The target was the integration host factor-like helix-two turn-helix domain-containing protein of Dorea longicatena.

Target sequence: MDYGRPPVLTEEERRVNTEKAIAARHRRAEVKQQLHDGKISLEDVLSMKDDPVVNRMKIEELIRALPGIGIAKATKIMEKLEIAPNRRIKGLGSIQSRNLIEYFQE

Starting minibinder: PISDEELMELVIDLAELLDKNGLNDIIDKMNYEEIKNFLAKFMKEHGIDPSPEEIEQVVETFLIMDEYEADADDDDDDDDDDDDDDDEDQ

Here is the predicted structure of the unmutated complex.
Amino acid sequence: MDYGRPPVLTEEERRVNTEKAIAARHRRAEVKQQLHDGKISLEDVLSMKDDPVVNRMKIEELIRALPGIGIAKATKIMEKLEIAPNRRIKGLGSIQSRNLIEYFQE
Amino acid sequence: PISDEELMELVIDLAELLDKNGLNDIIDKMNYEEIKNFLAKFMKEHGIDPSPEEIEQVVETFLIMDEYEADADDDDDDDDDDDDDDDEDQ
Repeated sequence: MDYGRPPVLTEEERRVNTEKAIAARHRRAEVKQQLHDGKISLEDVLSMKDDPVVNRMKIEELIRALPGIGIAKATKIMEKLEIAPNRRIKGLGSIQSRNLIEYFQE
Repeated sequence: PISDEELMELVIDLAELLDKNGLNDIIDKMNYEEIKNFLAKFMKEHGIDPSPEEIEQVVETFLIMDEYEADADDDDDDDDDDDDDDDEDQ
């Protein structure tokens, strides 16, 4: 029982999890808008390791949110920086993170 | 009732169709009822017409699985194999 805690999947828990998932989608949309508007930087977003919603966002998704960068350009940038196309913030290595930040500073 | 396997197949297909059609940005702005109505209509247009109970199961699973898969996929896809240093000695 204590080991491998059994899931309690009541209708209430499903509703709570669904609301969390919707709120997460809204949060990700807000972060992307702030990136596009220049209100936060890519470095700022990569530093949000405390936020479990932001931490799971894809790097491609973040790059595409920047003004003037579409899917094709984001893909080329990720290829140049050797970042896998499905890589998320929480899975980004320290070297990859630094290279990504430096790419957009220069 | 829909089996777990059938439910997962529908959810995966639904996620792929939404991504292919660029509809996630729209859904990201919707509340639950809007998402449920949108996805029900979308499924019906693709030849899927589940009961109202099944629609809720699919929608809830889609929303929860998207968040869960995001977490699991990172652990499976990219960490252990990409960071191995075996290839540095080339």

All structures and binding effects described here were computed rather than measured.

## Mutant 1: Q57N+E67Y

Both swaps lay in binder helix 4, where Gln57 had no steady contact and Glu67 touched target Ala21 and formed salt bridges with Arg28 and Arg56. The pair was expected to raise affinity, and the mutant became the parent, the best design so far and the basis for further swaps. In a shifted pose, binder Asn57 and Thr61 hydrogen-bonded to target Arg14, while Tyr67 lay against target Ala21 and Ala24. Small alanines leave room for a ring, which may have helped, although neither swap was tested alone.

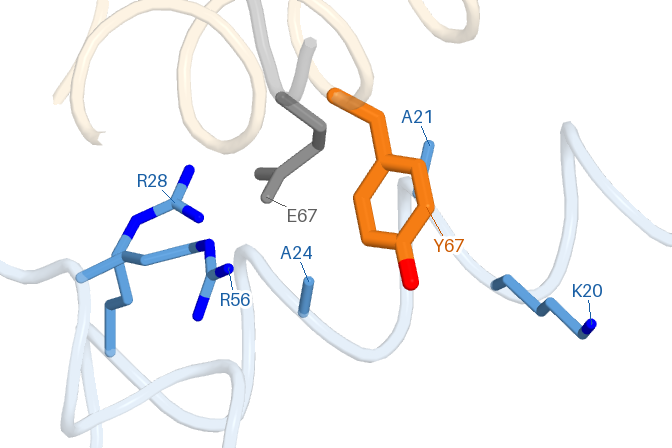
E67Y near target Ala21, Ala24, Arg28 and Arg56, with the old side chain gray, the new one orange and target residues blue. In every panel, a dashed line is a polar contact in that particular model; the text goes by what most predictions agree on, which may be fewer bonds.

## Mutant 2: D77K+D82L

In binder helix 5, Asp77 had no lasting partner and Asp82 rested on target Gly93. In simulations, the mutant bound about as favorably as the parent, which was retained. Lys77 found no partner either, and Leu82 touched the target's Glu82, suggesting that neither acid was essential.

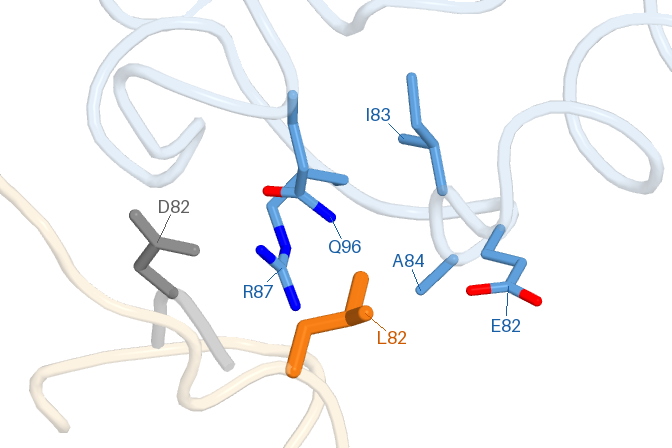
D82L near target Glu82 and Arg87, with the old binder laid onto the new pose.

## Mutant 3: L63A+D77N

Binder Leu63, in helix 4, packed against target Ile22, whereas Asp77 had no regular contact. The prediction was far worse, and the mutant was discarded. It could not be placed reliably on the target. Since position 77 had just tolerated lysine, the likelier cause was the loss of leucine's hydrophobic bulk.

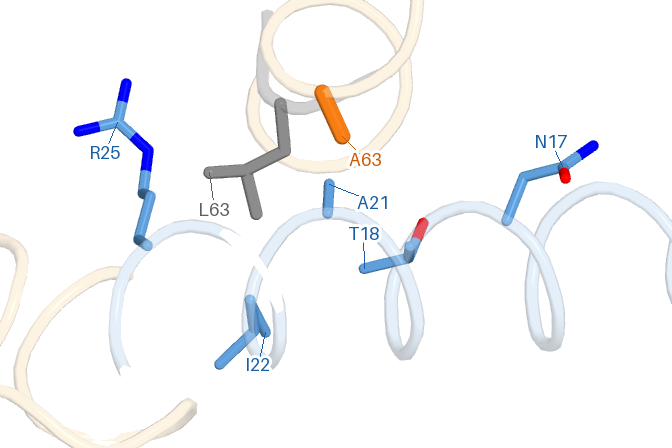
L63A near target Ala21 and Ile22, with the mutant laid onto the parent's pose.

## Mutant 4: M30T+D74L

These swaps altered two binder loops: Met30 hydrogen-bonded through its backbone to target His26, and Asp74 made no steady contact in this parent. Computed binding was weaker, so neither was kept. Thr30 preserved the backbone bond, Leu74 reached target Arg56, and binder Met65 met target Pro7. These contacts did not explain the decline.

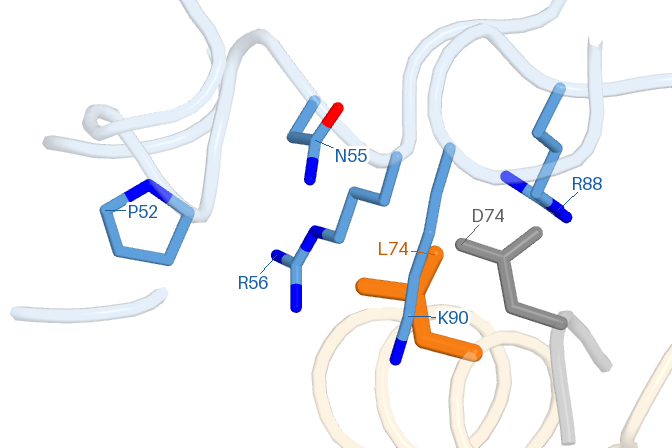
D74L near target Pro52, Arg56 and Arg88.

## Mutant 5: N57L+D82S

Binder Asn57 hydrogen-bonded to target Arg14, and Asp82 lay against target Gly93. The swaps were expected to leave affinity roughly intact, and the parent stood. Leu57 packed against target Arg14, which lost its hydrogen bonds to binder positions 57 and 61, while Ser82 had no partner. Those bonds were apparently dispensable, or offset by packing.

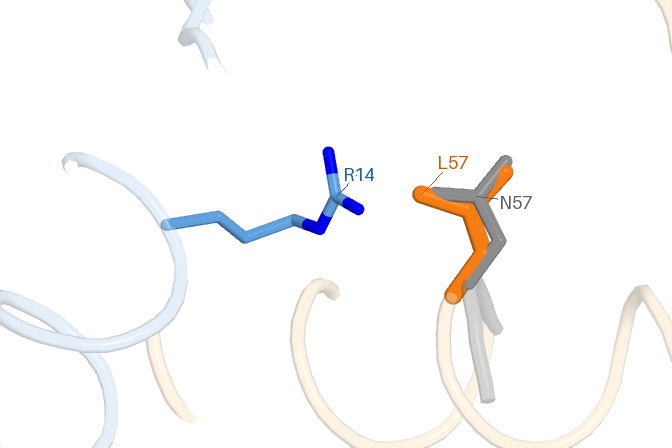
N57L beside target Arg14.

## Mutant 6: M65E+D74G

Neither Met65, in binder helix 4, nor Asp74, in the following loop, touched the target consistently. The simulated mutant bound about as well as the parent and was set aside. The pose moved, but Glu65 and Gly74 also lacked steady contacts, so these side chains seemed to contribute little here.

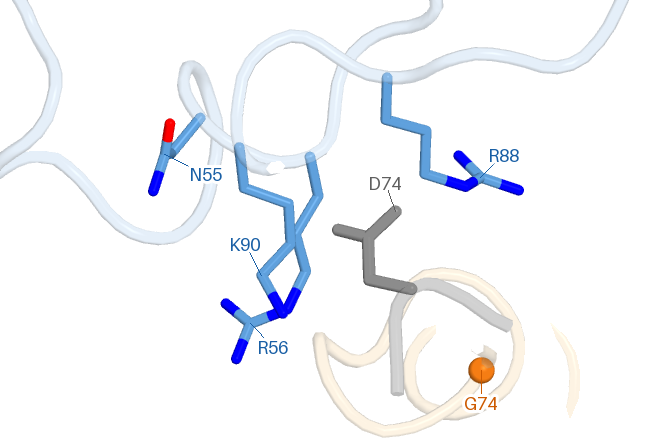
D74G near target Arg56, Arg88 and Lys90.

## Mutant 7: D71M+D74T

Asp71, at the end of binder helix 4, packed against target Arg56 and formed a salt bridge with it; Asp74 was unpaired. The predicted result was far better, and this mutant became the parent. Met71 packed against target Pro52, Val53 and Arg56 and made a backbone hydrogen bond to the arginine. The backbones of binder Glu69 and Ala70 bonded to target Arg88, which lost its salt bridge to binder Asp73. Because Thr74 made no steady contact, the gain probably came from flexible, nonpolar methionine covering the proline and valine.

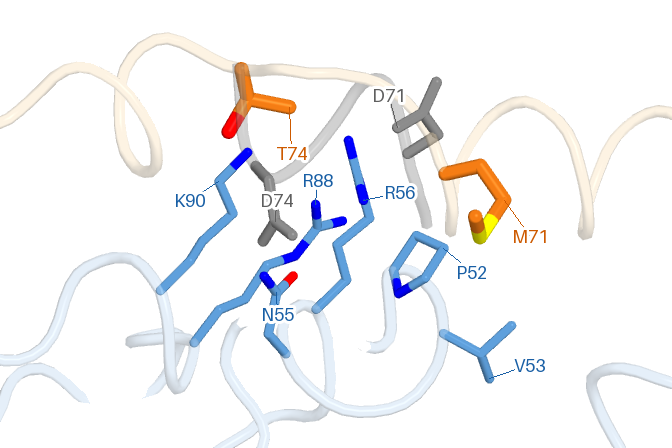
D71M+D74T near target Pro52, Val53, Arg56 and Arg88.

## Mutant 8: D28Y+D82S

Asp28, in binder helix 2, formed salt bridges with target Arg25 and Lys32, despite lying near the target's like-charged Glu61. Binder Asp82 now had no stable contact. Computation gave much weaker binding, and the mutant was rejected. Tyr28 still packed against target Arg25, but both bridges vanished, as did the bridge from binder Asp25 to target Lys32 and the bond from binder Glu69 to target Arg88. D82S had been tolerated earlier, so this basic patch probably needed the acid at position 28.

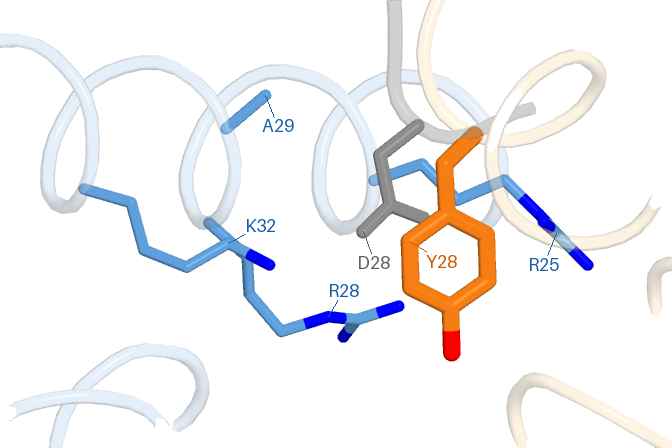
D28Y near target Arg25, Arg28 and Lys32.

## Mutant 9: D77E+D81Y

In binder helix 5, Asp77 was unpaired and Asp81 formed a salt bridge with target Arg87. Affinity was expected to stay about level, so the parent remained. Glu77 was also unpaired, and Tyr81 leaned on target Glu82. The lost bridge was presumably worth little, as is common for exposed ion pairs.

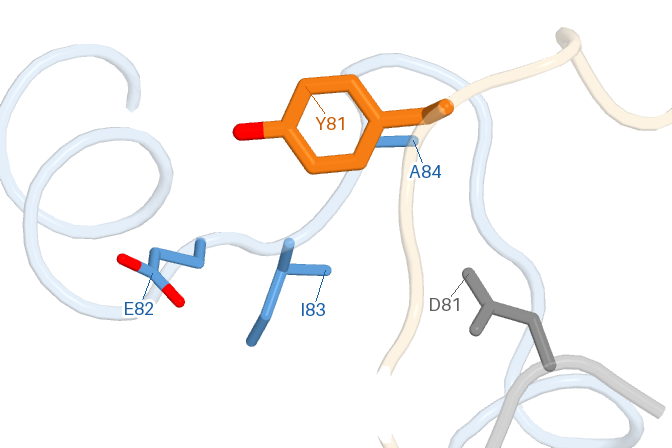
D81Y near target Glu82 and Ile83, with the old binder laid onto the new pose.

## Mutant 10: N57D+D84F

Binder Asn57 hydrogen-bonded to target Arg14, while Asp84, in the tail, grazed target Ser94. In simulations the mutant roughly matched the parent and was not adopted. Asp57 only brushed target Arg14 despite their opposite charges, and Phe84 found no surface to settle on.

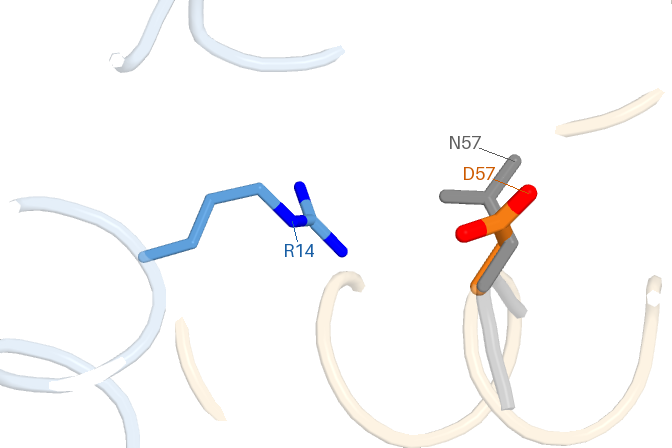
N57D beside target Arg14.

## Mutant 11: N57K+D86A

This mutant again replaced binder Asn57, a partner of target Arg14, along with the tail's Asp86, which scarcely reached target Ile95. The prediction was essentially neutral, and the parent was kept. Neither new residue held a contact. Position 57 had now accepted leucine, aspartate and lysine, suggesting that the first mutant owed more to Tyr67 than to Asn57.

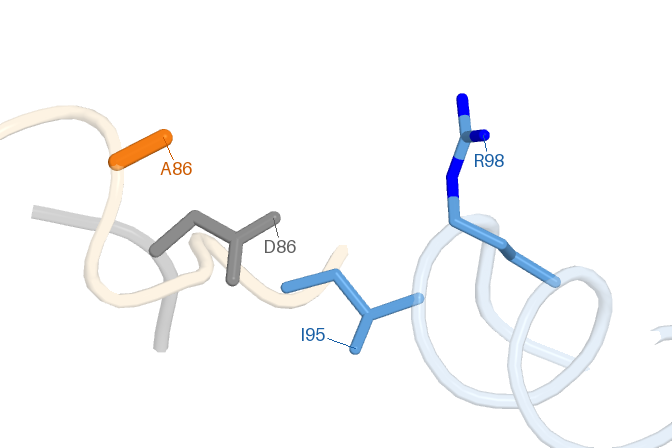
D86A near target Ile95 and Arg98.

## Mutant 12: L63A+I64M

In binder helix 4, Leu63 contacted target Ile22, and Ile64 contacted target Leu9, Arg14 and Asn17. Computed binding was far weaker, and the swaps were dropped. Ala63 merely skimmed target Thr18, Ala21 and Ile22, while Met64 kept only Asn17. The pose shifted and binder helix 1 lost its packing on target Arg5 and Pro6, which a new salt bridge from binder Asp66 to target Arg28 evidently did not offset. Both L63A mutants had fared badly, implicating the leucine, although Met64 may have added to the loss.

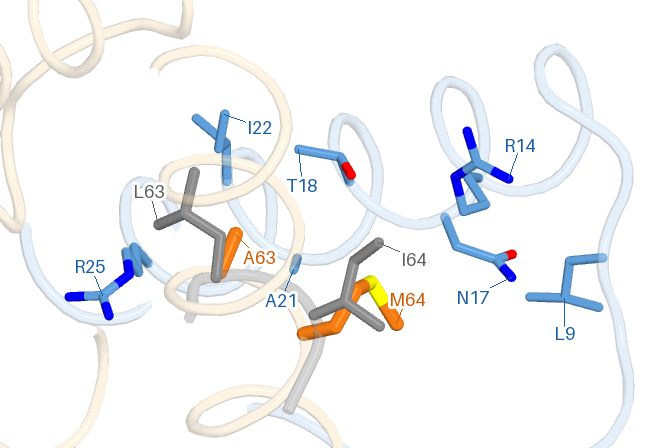
L63A+I64M near target Leu9, Arg14, Asn17 and Ile22.

## Mutant 13: A70F+D80E

Ala70, in binder helix 4, made only a backbone hydrogen bond to target Arg88, and Asp80, in helix 5, had no steady contact. The pair was expected to raise affinity and was carried into the new parent. Phe70 kept that bond and packed against target Arg28, Val53 and Arg56, although binder Met71 released Val53 and binder Glu69 lost its bond to Arg88. With Glu80 unengaged, the ring was the likely source of the gain, since aromatic faces suit both valine and arginine.

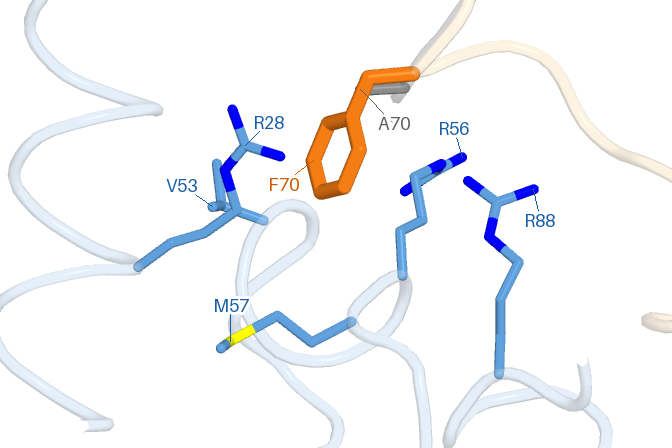
A70F near target Arg28, Val53, Arg56 and Arg88.

## Mutant 14: F62Y+I64Y

In binder helix 4, Phe62 lightly touched target Arg25, and Ile64 packed against target Leu9, Arg14 and Asn17. The simulated mutant bound far less favorably than the parent and was abandoned. Tyr62 gained a hydrogen bond to target Arg25, but Tyr64 retained only Leu9 and Asn17. Binder Thr61 lost its bond to target Arg14, and binder Asp4 and Leu7 left target Pro6. Isoleucine's compact, branched shape may have fitted better than either methionine or tyrosine, although an effect of Tyr62 could not be excluded.

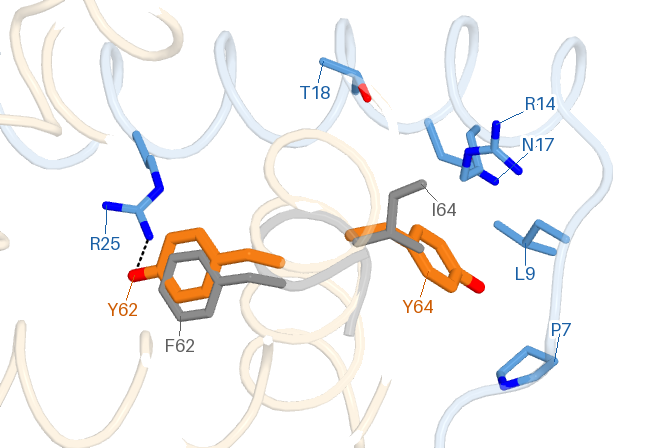
F62Y+I64Y near target Leu9, Arg14, Asn17 and Arg25.

## Mutant 15: L7V+E80Q

Leu7, in binder helix 1, rested on target Pro6, while Glu80 had no regular partner. The predicted effect was about neutral, leaving the parent in place. The shorter Val7 lost the proline, and Gln80 grazed target Arg87, Gly91 and Gly93. This one proline contact therefore appeared expendable.

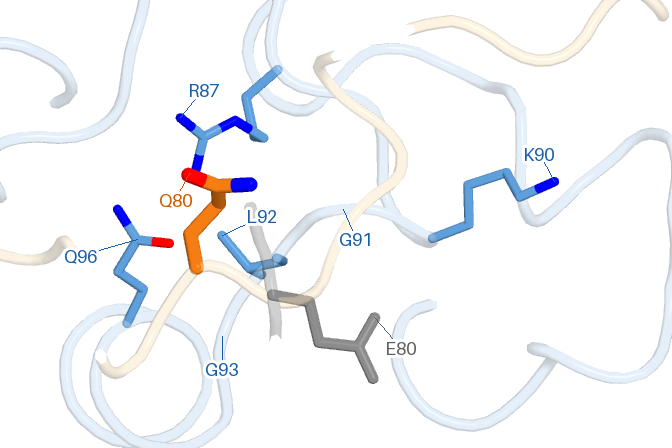
E80Q near target Arg87, Gly91 and Gly93.

## Mutant 16: D4Q+E69L

Asp4, in binder helix 1, packed against target Pro6, and Glu69, in helix 4, had no steady contact. Computed binding was largely unaltered, and the swaps were not retained. Leu69 reached target Met1 and Tyr3, and binder Val11 and Met65 gained packing nearby. However, Gln4 only brushed target Pro6, and binder Leu7 and Met8 lost contacts with Pro6 and Arg5, respectively. Gains and losses along the target's N-terminus may have cancelled.

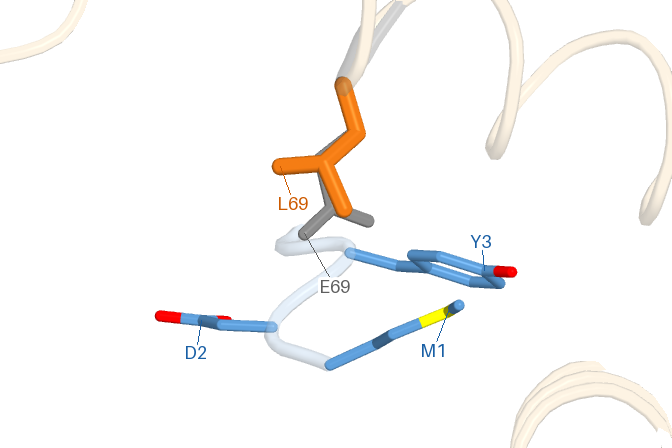
E69L near target Met1, Asp2 and Tyr3.

## Mutant 17: I27V+M65L

Ile27, in binder helix 2, lay against target Arg25, and Met65 against target Pro7. The swaps were expected to leave affinity about the same, and the parent was unchanged. Val27 kept only a faint contact with the arginine, while Leu65 preserved the proline packing, consistent with both positions tolerating similar nonpolar residues.

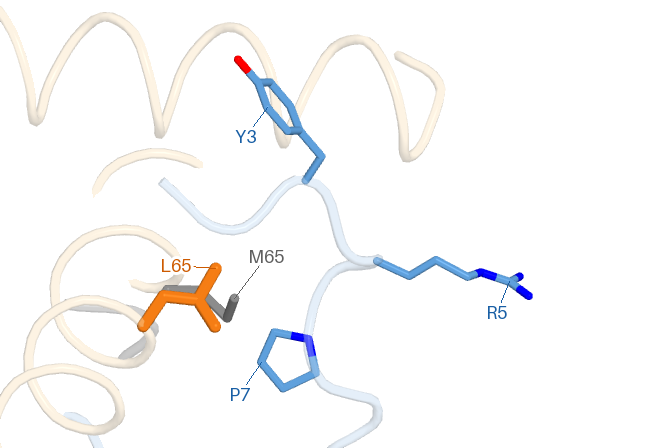
M65L near target Tyr3, Arg5 and Pro7.

## The resulting design

The best design was mutant 13, carrying Q57N+E67Y+A70F+D71M+D74T+D80E. It was predicted to bind far better than the starting minibinder, with a confidently modelled interface.

Final sequence: PISDEELMELVIDLAELLDKNGLNDIIDKMNYEEIKNFLAKFMKEHGIDPSPEEIENVVETFLIMDYYEFMADTDDDDDEDDDDDDDEDQ

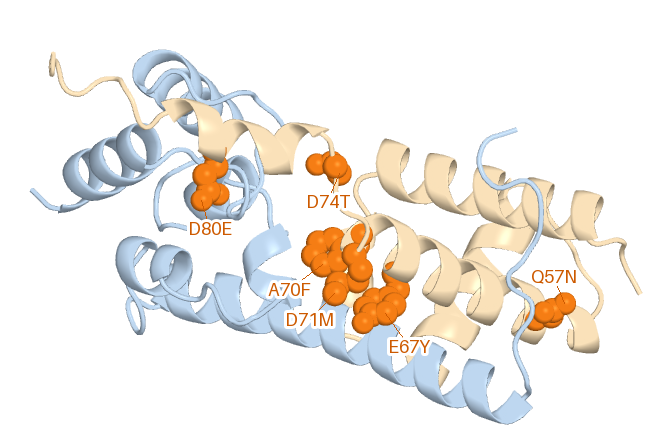
The final complex, with the target pale blue, the binder pale orange and side chains that differ from the start shown as orange spheres.

## What the predictions favored

The predictions favored an interface centered on binder helix 4. Leu63 against target Ile22, and Ile64 against target Leu9, Arg14 and Asn17, appeared to need their aliphatic shapes. Large nonpolar or aromatic side chains were favored further along: Tyr67 over target Ala21 and Ala24, Phe70 against Arg28, Val53 and Arg56, and Met71 against Pro52 and Arg56. These assignments remained inferences, since every swap had a companion.

Charge mattered selectively. An acid was favored at binder position 28, facing target Arg25 and Lys32, whereas those at 67 and 71 were better exchanged for packing. Position 57 and the tested sites in helices 1 and 5 and the tail were largely permissive. The predictions argued against shrinking Leu63, replacing Ile64 with longer or bulkier residues, removing the charge at position 28, and combining M30T with D74L.